Q: A phenylalanine sits on a strand of the bacterial enzyme D,D-heptose 1,7-bisphosphate phosphatase, near helices rich in polar residues. How does a 67-residue minibinder meet this site?

The target is: MGARRAIFLDRDGVINENRPDYVKSLAEFIFLPGVSAALRQLAALEMPIVVVSNQSAIHRGLVAQATVDAITRAMQEHIETAGGRIDAVFYCPHRPDEGCMCRKPQPGLFYQAARQLDIQLAGSYVIGDALSDIQAALRIGAQPLLVLTGRGCEQVKLLDEALRRSVPIFTDLLAAAHWVRLRENGG

The starting binder is: MSKEEILELLKKKAKELLKKNPGKPSLLIRKSKRTGRFSLTISVDANGNLSEEAQEVLEEFNKVKKS

A model of the two together, with the target as the first chain:
Amino acid sequence: MGARRAIFLDRDGVINENRPDYVKSLAEFIFLPGVSAALRQLAALEMPIVVVSNQSAIHRGLVAQATVDAITRAMQEHIETAGGRIDAVFYCPHRPDEGCMCRKPQPGLFYQAARQLDIQLAGSYVIGDALSDIQAALRIGAQPLLVLTGRGCEQVKLLDEALRRSVPIFTDLLAAAHWVRLRENGG
Amino acid sequence: MSKEEILELLKKKAKELLKKNPGKPSLLIRKSKRTGRFSLTISVDANGNLSEEAQEVLEEFNKVKKS
């Protein structure tokens, strides 16, 4: 009733360049083209914008939590300077073998975001570059959107025919953001 | 105390908890210098939880934001 649908974003491969060896410093965090414009487009909507990211480099011992926090601050400052907005950031620090409930495609961080931000998950958007983002979206009743940046060109090949037909696919975050804007404005 | 002053205190509490408990589930509260808006950064344990202390700060933050 009072809960709002949200826009959930992956970080790596959507906002910044994906690194197979993980983003471990500010110098390794490089914005993808068009991201600032994309976040400006999304900021015009009255919807929470929430980053949900798997960051196993933390528990792998490759990056300190404080460094991840500094990267997050710099990311948000850059986006805000450009007129965009990110309302919250949720990280899963776990390795895949830790049996956690929060590493995508597990929906735990989305449930936590819903509790903390009063979000209606059904009908929200989840924008990612990987199958795990799509699977998490489906588990929470959200609309998955796949971008071909980052791992997207490789990951789209993992979709079965039903998903390939039903999941909207975009060249990048800016294209996805434009589509969300049109859909939310009735248009 | 104003709502903003309370949120600033909660931001400070979250920062102190982070310093005391590096590498544990954490909460960071950030205020935009440009817009004054508050945002959250959250890292959780294997069960999807914050520490009890961080959860208490977050609950107070949300209560104040909604009031």

A: Its second strand pairs with target V89 and Y91, beside that phenylalanine, F90, while its first strand lies against a target helix. All structures and outcomes here are computed, with no experimental check. Each candidate is compared with the parent, the best design so far.

Q: Binder R37, on the second strand, rests against target R85 despite their like charges. What's the binding outcome of R37N?

A: A predicted reduction. No reliable pose emerges, so contacts cannot explain it.

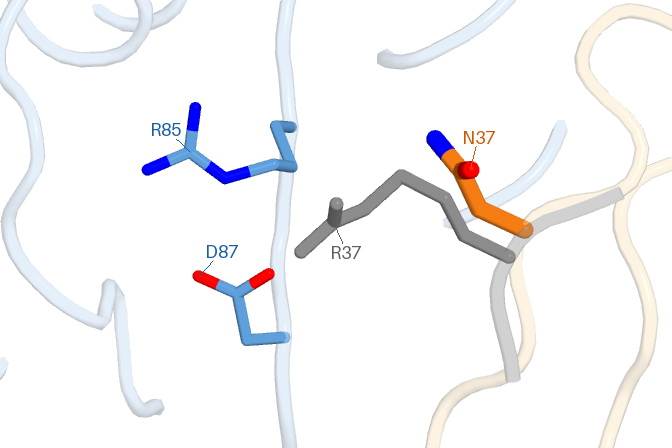
R37N near target R85 and D87, with the old side chain gray, the new one orange and target residues blue. Here and below, any dashes link polar atoms that lie close in one sampled model; some don't hold up in repeat predictions, and the text doesn't count them.

Q: Binder L18, in the first helix, only grazes target D69. How does L18R look for binding?

A: Very promising: predicted binding improves greatly, and this becomes the parent. R18 lies against target Q65 and forms a salt bridge with D69. Its reach and positive charge probably suit this acidic spot, outweighing lost packing on target T72 and R73.

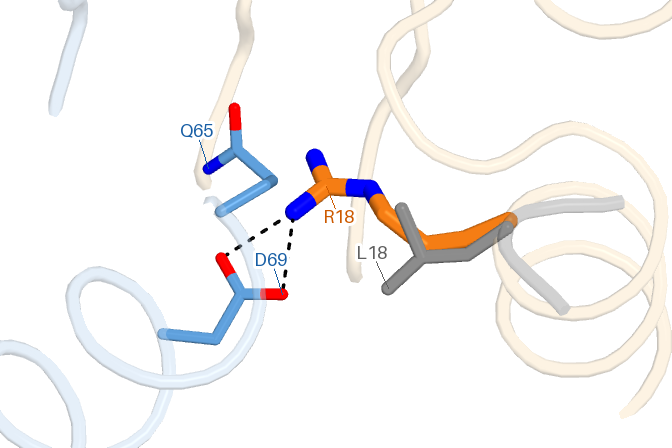
L18R beside target Q65 and D69.

Q: Binder R30, on the first strand, touches target Q76 and forms a salt bridge with E80. Binder A46, in a loop, contacts target H94, C100 and M101. Is binding preserved, improved or reduced following R30Y+A46P?

A: Reduced, in the prediction. Y30 meets target R73, Q76 and E77 but loses the bridge. P46, lacking an amide hydrogen, drops the backbone hydrogen bond to target H94. Either loss could matter, despite new salt bridges nearby.

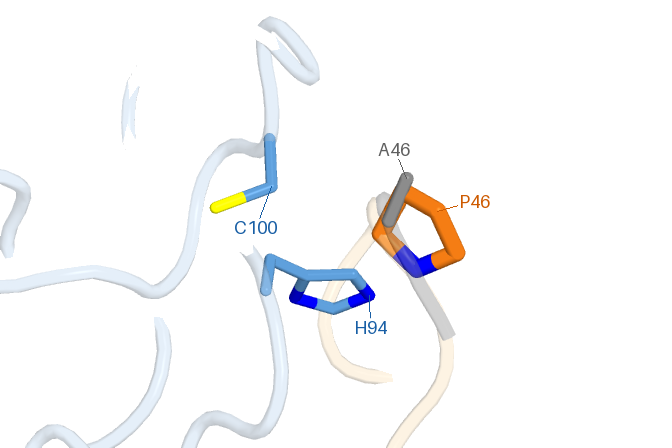
A46P beside target H94 and C100.

Q: With binder R30 paired to target E80 and binder R37 against target R85, does binding go down after R30K+R37L?

A: Yes, it is predicted to fall sharply. There is no trustworthy pose, and neither substitution can be blamed separately.

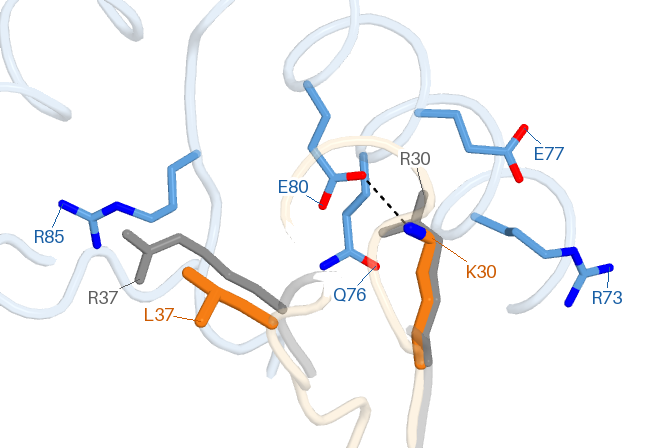
R30K+R37L near target R73, Q76, E77, E80 and R85.

Q: Binder L58, in the second helix, leans on target Q116. Could L58Q weaken the interaction?

A: Yes, it likely weakens it greatly. Q58 keeps that contact and even adds a hydrogen bond to it. Perhaps leucine's nonpolar bulk matters more, helping seat the helix.

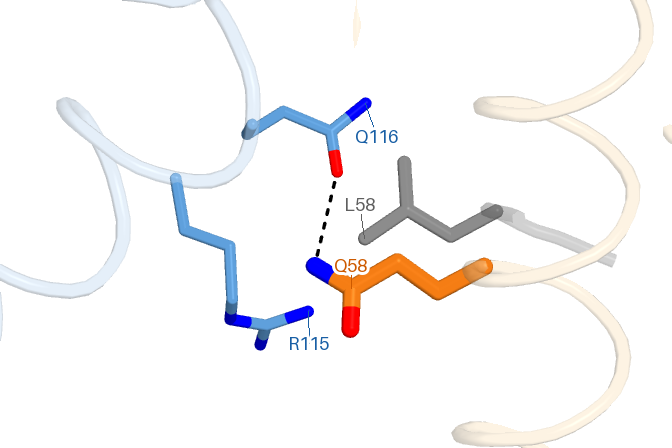
L58Q near target R115 and Q116.

Q: Back to binder R30, which contacts target Q76 and E80. Tell me whether R30Y alone leaves binding better or worse.

A: Worse, as modelled. The ring rests on target R73, Q76 and E77, but a neutral side chain apparently cannot replace the charge pairing with E80. The earlier decline therefore need not involve the proline.

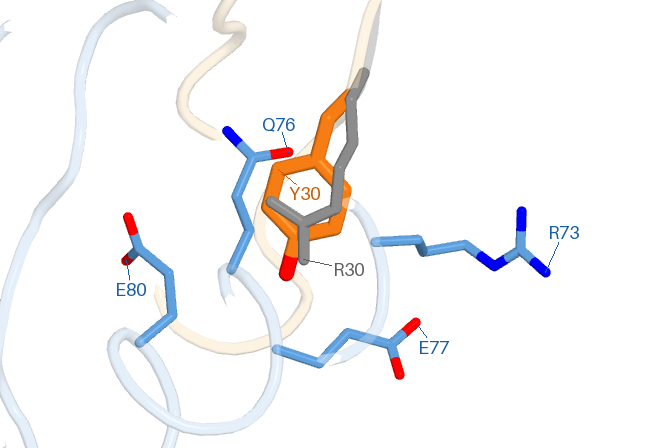
R30Y among target R73, Q76, E77 and E80.

Q: Binder L40, on the second strand, makes backbone hydrogen bonds with target D87 and V89. What's the outcome of L40N?

A: A large predicted reduction. Only the pairing with target V89 survives. Asparagine is polar and favors strands less than leucine does, so it may unsettle the backbone.

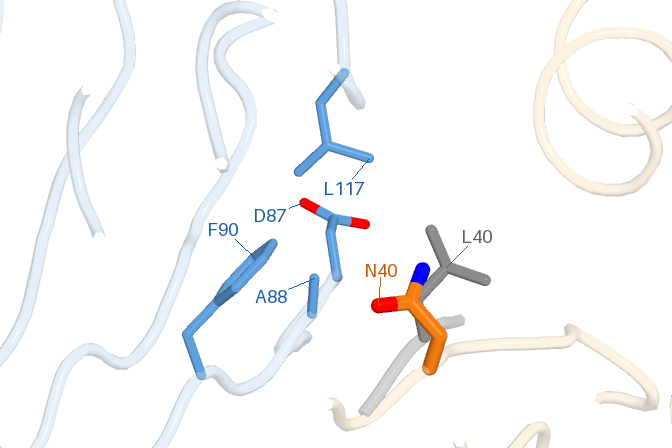
L40N near target D87, A88, F90 and L117.

Q: Binder R34, in a loop, touches target T81. How does R34T look?

A: Unremarkable, with predicted binding about unchanged, so the parent stays. T34 touches target E80 instead, suggesting that this position needs neither length nor charge.

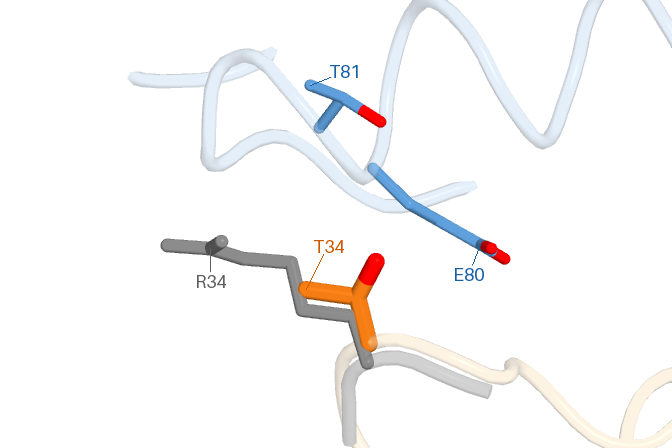
R34T beside target E80 and T81.

Q: Binder R30 still lies on target Q76 and bridges to E80. Is binding preserved, improved or reduced following R30W?

A: The prediction is reduced binding. Tryptophan covers target D69, R73 and Q76 and hydrogen-bonds to Q76. As with tyrosine, broader contact seems not to repay the missing salt bridge.

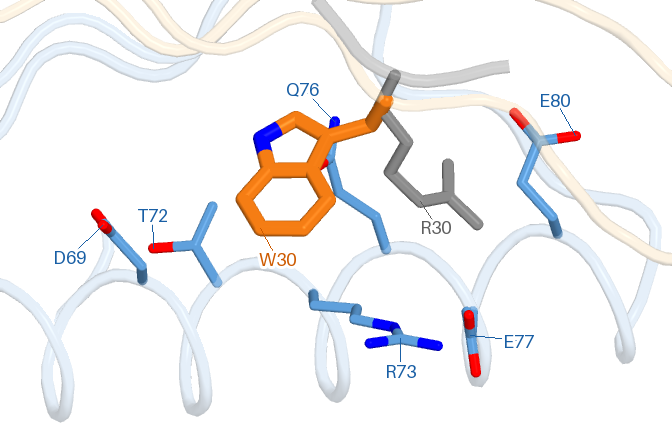
R30W among target D69, T72, R73, Q76, E77 and E80.

Q: Binder R18 contacts target Q65 and pairs with D69. Does binding go down after R18N?

A: Yes, it is expected to drop. N18 makes no lasting contact with the target. Like the original leucine, it is shorter and uncharged, supporting the idea that reach and charge count here.

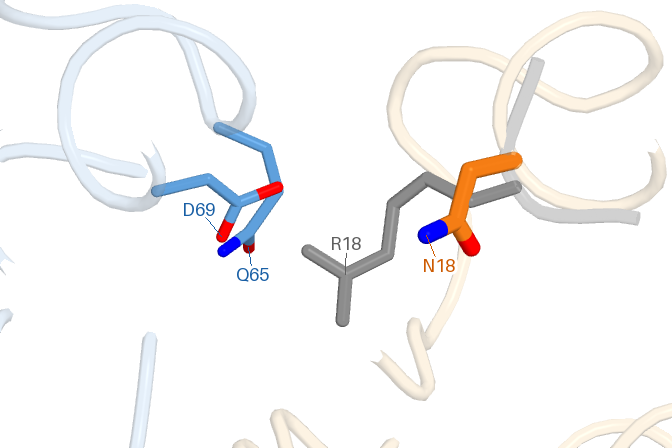
R18N near target Q65 and D69.

Q: Binder L28, on the first strand, sits against target D69. Could L28E weaken the interaction?

A: Yes, it probably does. E28 gains a salt bridge with target R73 but brings negative charge close to D69, and binder R18 loses touch with target Q65. Repulsion may outweigh the new pair.

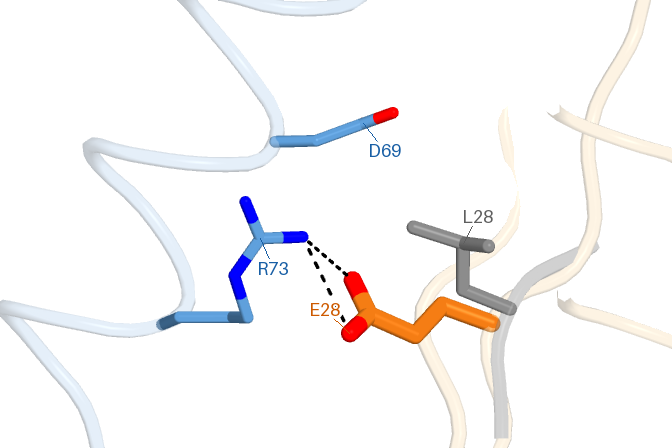
L28E beside target D69 and R73.

Q: Binder L58 rests on target Q116. Tell me whether L58K leaves binding better or worse.

A: Far worse, by prediction. K58 still touches that residue, so the contacts alone don't explain it. Lysine and glutamine both have polar tips, pointing to a need for hydrophobic packing here.

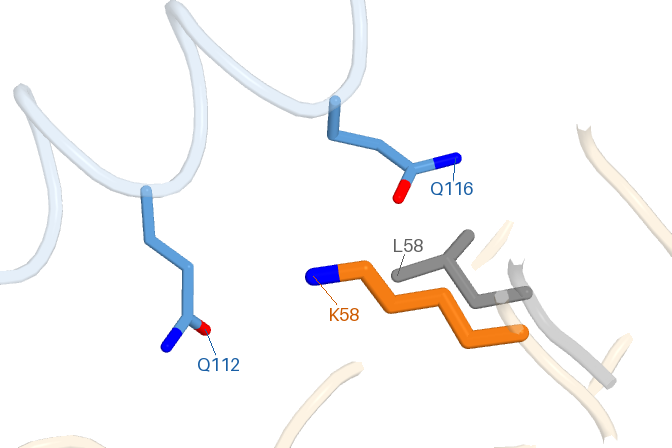
L58K near target Q112 and Q116.

Q: Binder A46 touches target H94 and C100, and its backbone hydrogen-bonds to H94 and M101. What's the outcome of A46K?

A: A predicted improvement, giving a new parent. K46 keeps those contacts and also reaches target E98. Unlike proline, it adds length while retaining the amide hydrogen. Opposite charges may help, although no salt bridge appears.

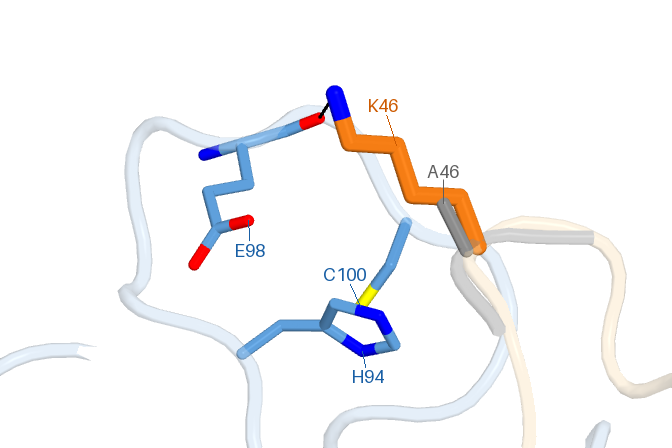
A46K beside target H94, E98 and C100.

Q: Binder I42, on the second strand, lies against target F90 and pairs through its backbone with V89 and Y91. How does I42Q look?

A: Very poor; predicted binding deteriorates sharply. Q42 keeps those contacts and adds hydrogen bonds to target Q112 and Q116. However, binder L40 loses its bond to target D87, and binder N62 its bond to target Q116. A branched, nonpolar side chain probably fits the aromatic ring better and keeps its neighbors aligned.

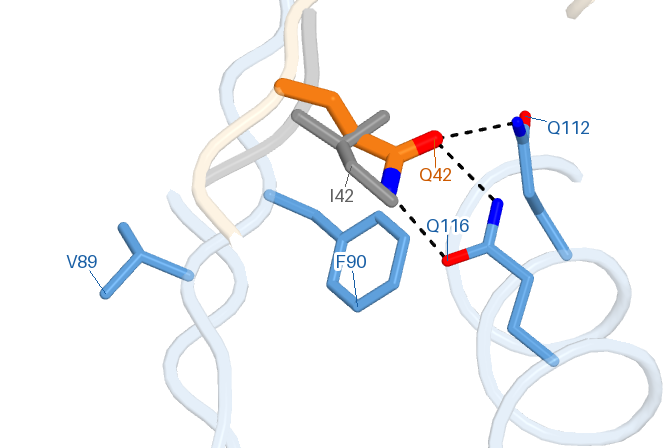
I42Q among target V89, F90, Q112 and Q116.

Q: Binder K11, in the first helix, and P25, in a loop, have no persistent target contact. Is binding preserved, improved or reduced following K11A+P25A?

A: Improved, as computed, and both carry forward. Neither alanine engages the target, and a salt bridge between binder R37 and target D87 disappears, so contacts don't explain the gain. It may reflect the binder's own fold, and neither substitution can take sole credit.

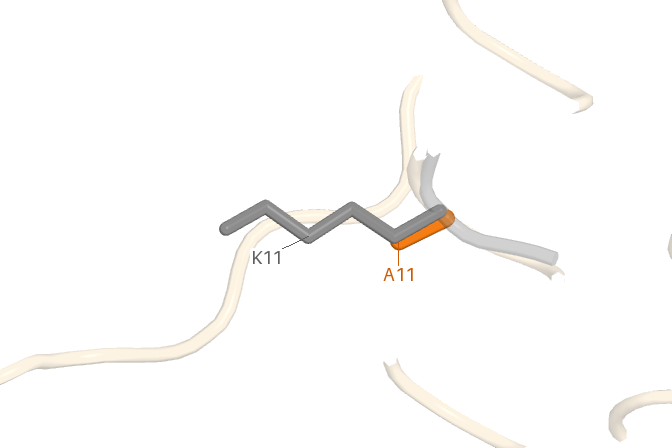
K11A, with no target residue close enough to draw.

Q: Binder E52, in the second helix, also has no stable target contact. Does binding go down after E52P?

A: No, predicted binding stays about level, and the parent is retained. P52 doesn't engage the target either. Proline may be tolerated because it sits near the start of the helix.

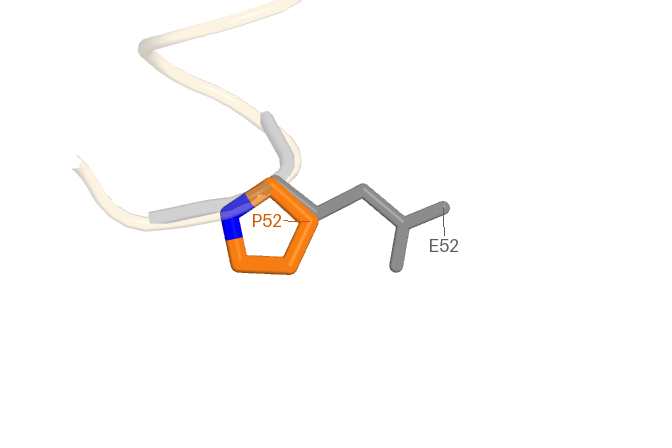
E52P, with no target residue near enough to show.

Q: Which design is best overall?

A: The one carrying K11A+L18R+P25A+A46K, predicted to bind far better than the start, with a confidently modelled interface.

Its sequence is: MSKEEILELLAKKAKELRKKNPGKASLLIRKSKRTGRFSLTISVDKNGNLSEEAQEVLEEFNKVKKS

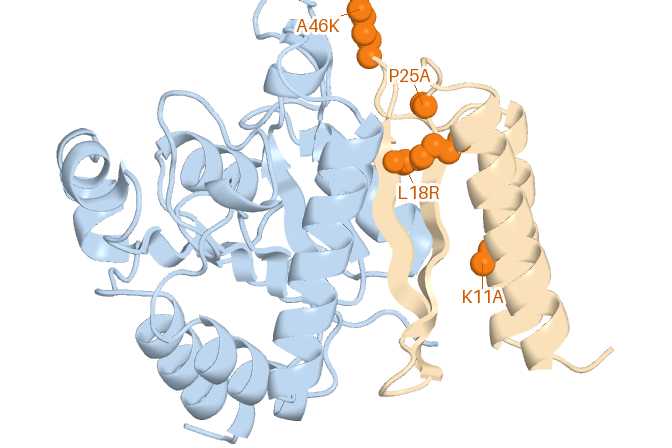
The final complex, with the target pale blue, the binder pale orange and side chains that differ from the start as orange spheres.

Q: What does this target want from a binder?

A: The predictions favor a strand paired with target D87, V89 and Y91, supported by nonpolar side chains: binder L40, binder I42 against target F90, and binder L58 against target Q116. Around these, they favor long, positive side chains facing acidic ones: binder R18 at target D69, binder R30 at target E80, and binder K46 near target E98. Binder R37 also seems worth keeping, for unclear reasons, while binder positions 34 and 52 show some tolerance.

They disfavor aromatics at binder position 30, negative charge beside target D69, and polar replacements at binder positions 40, 42 and 58, even when these add hydrogen bonds.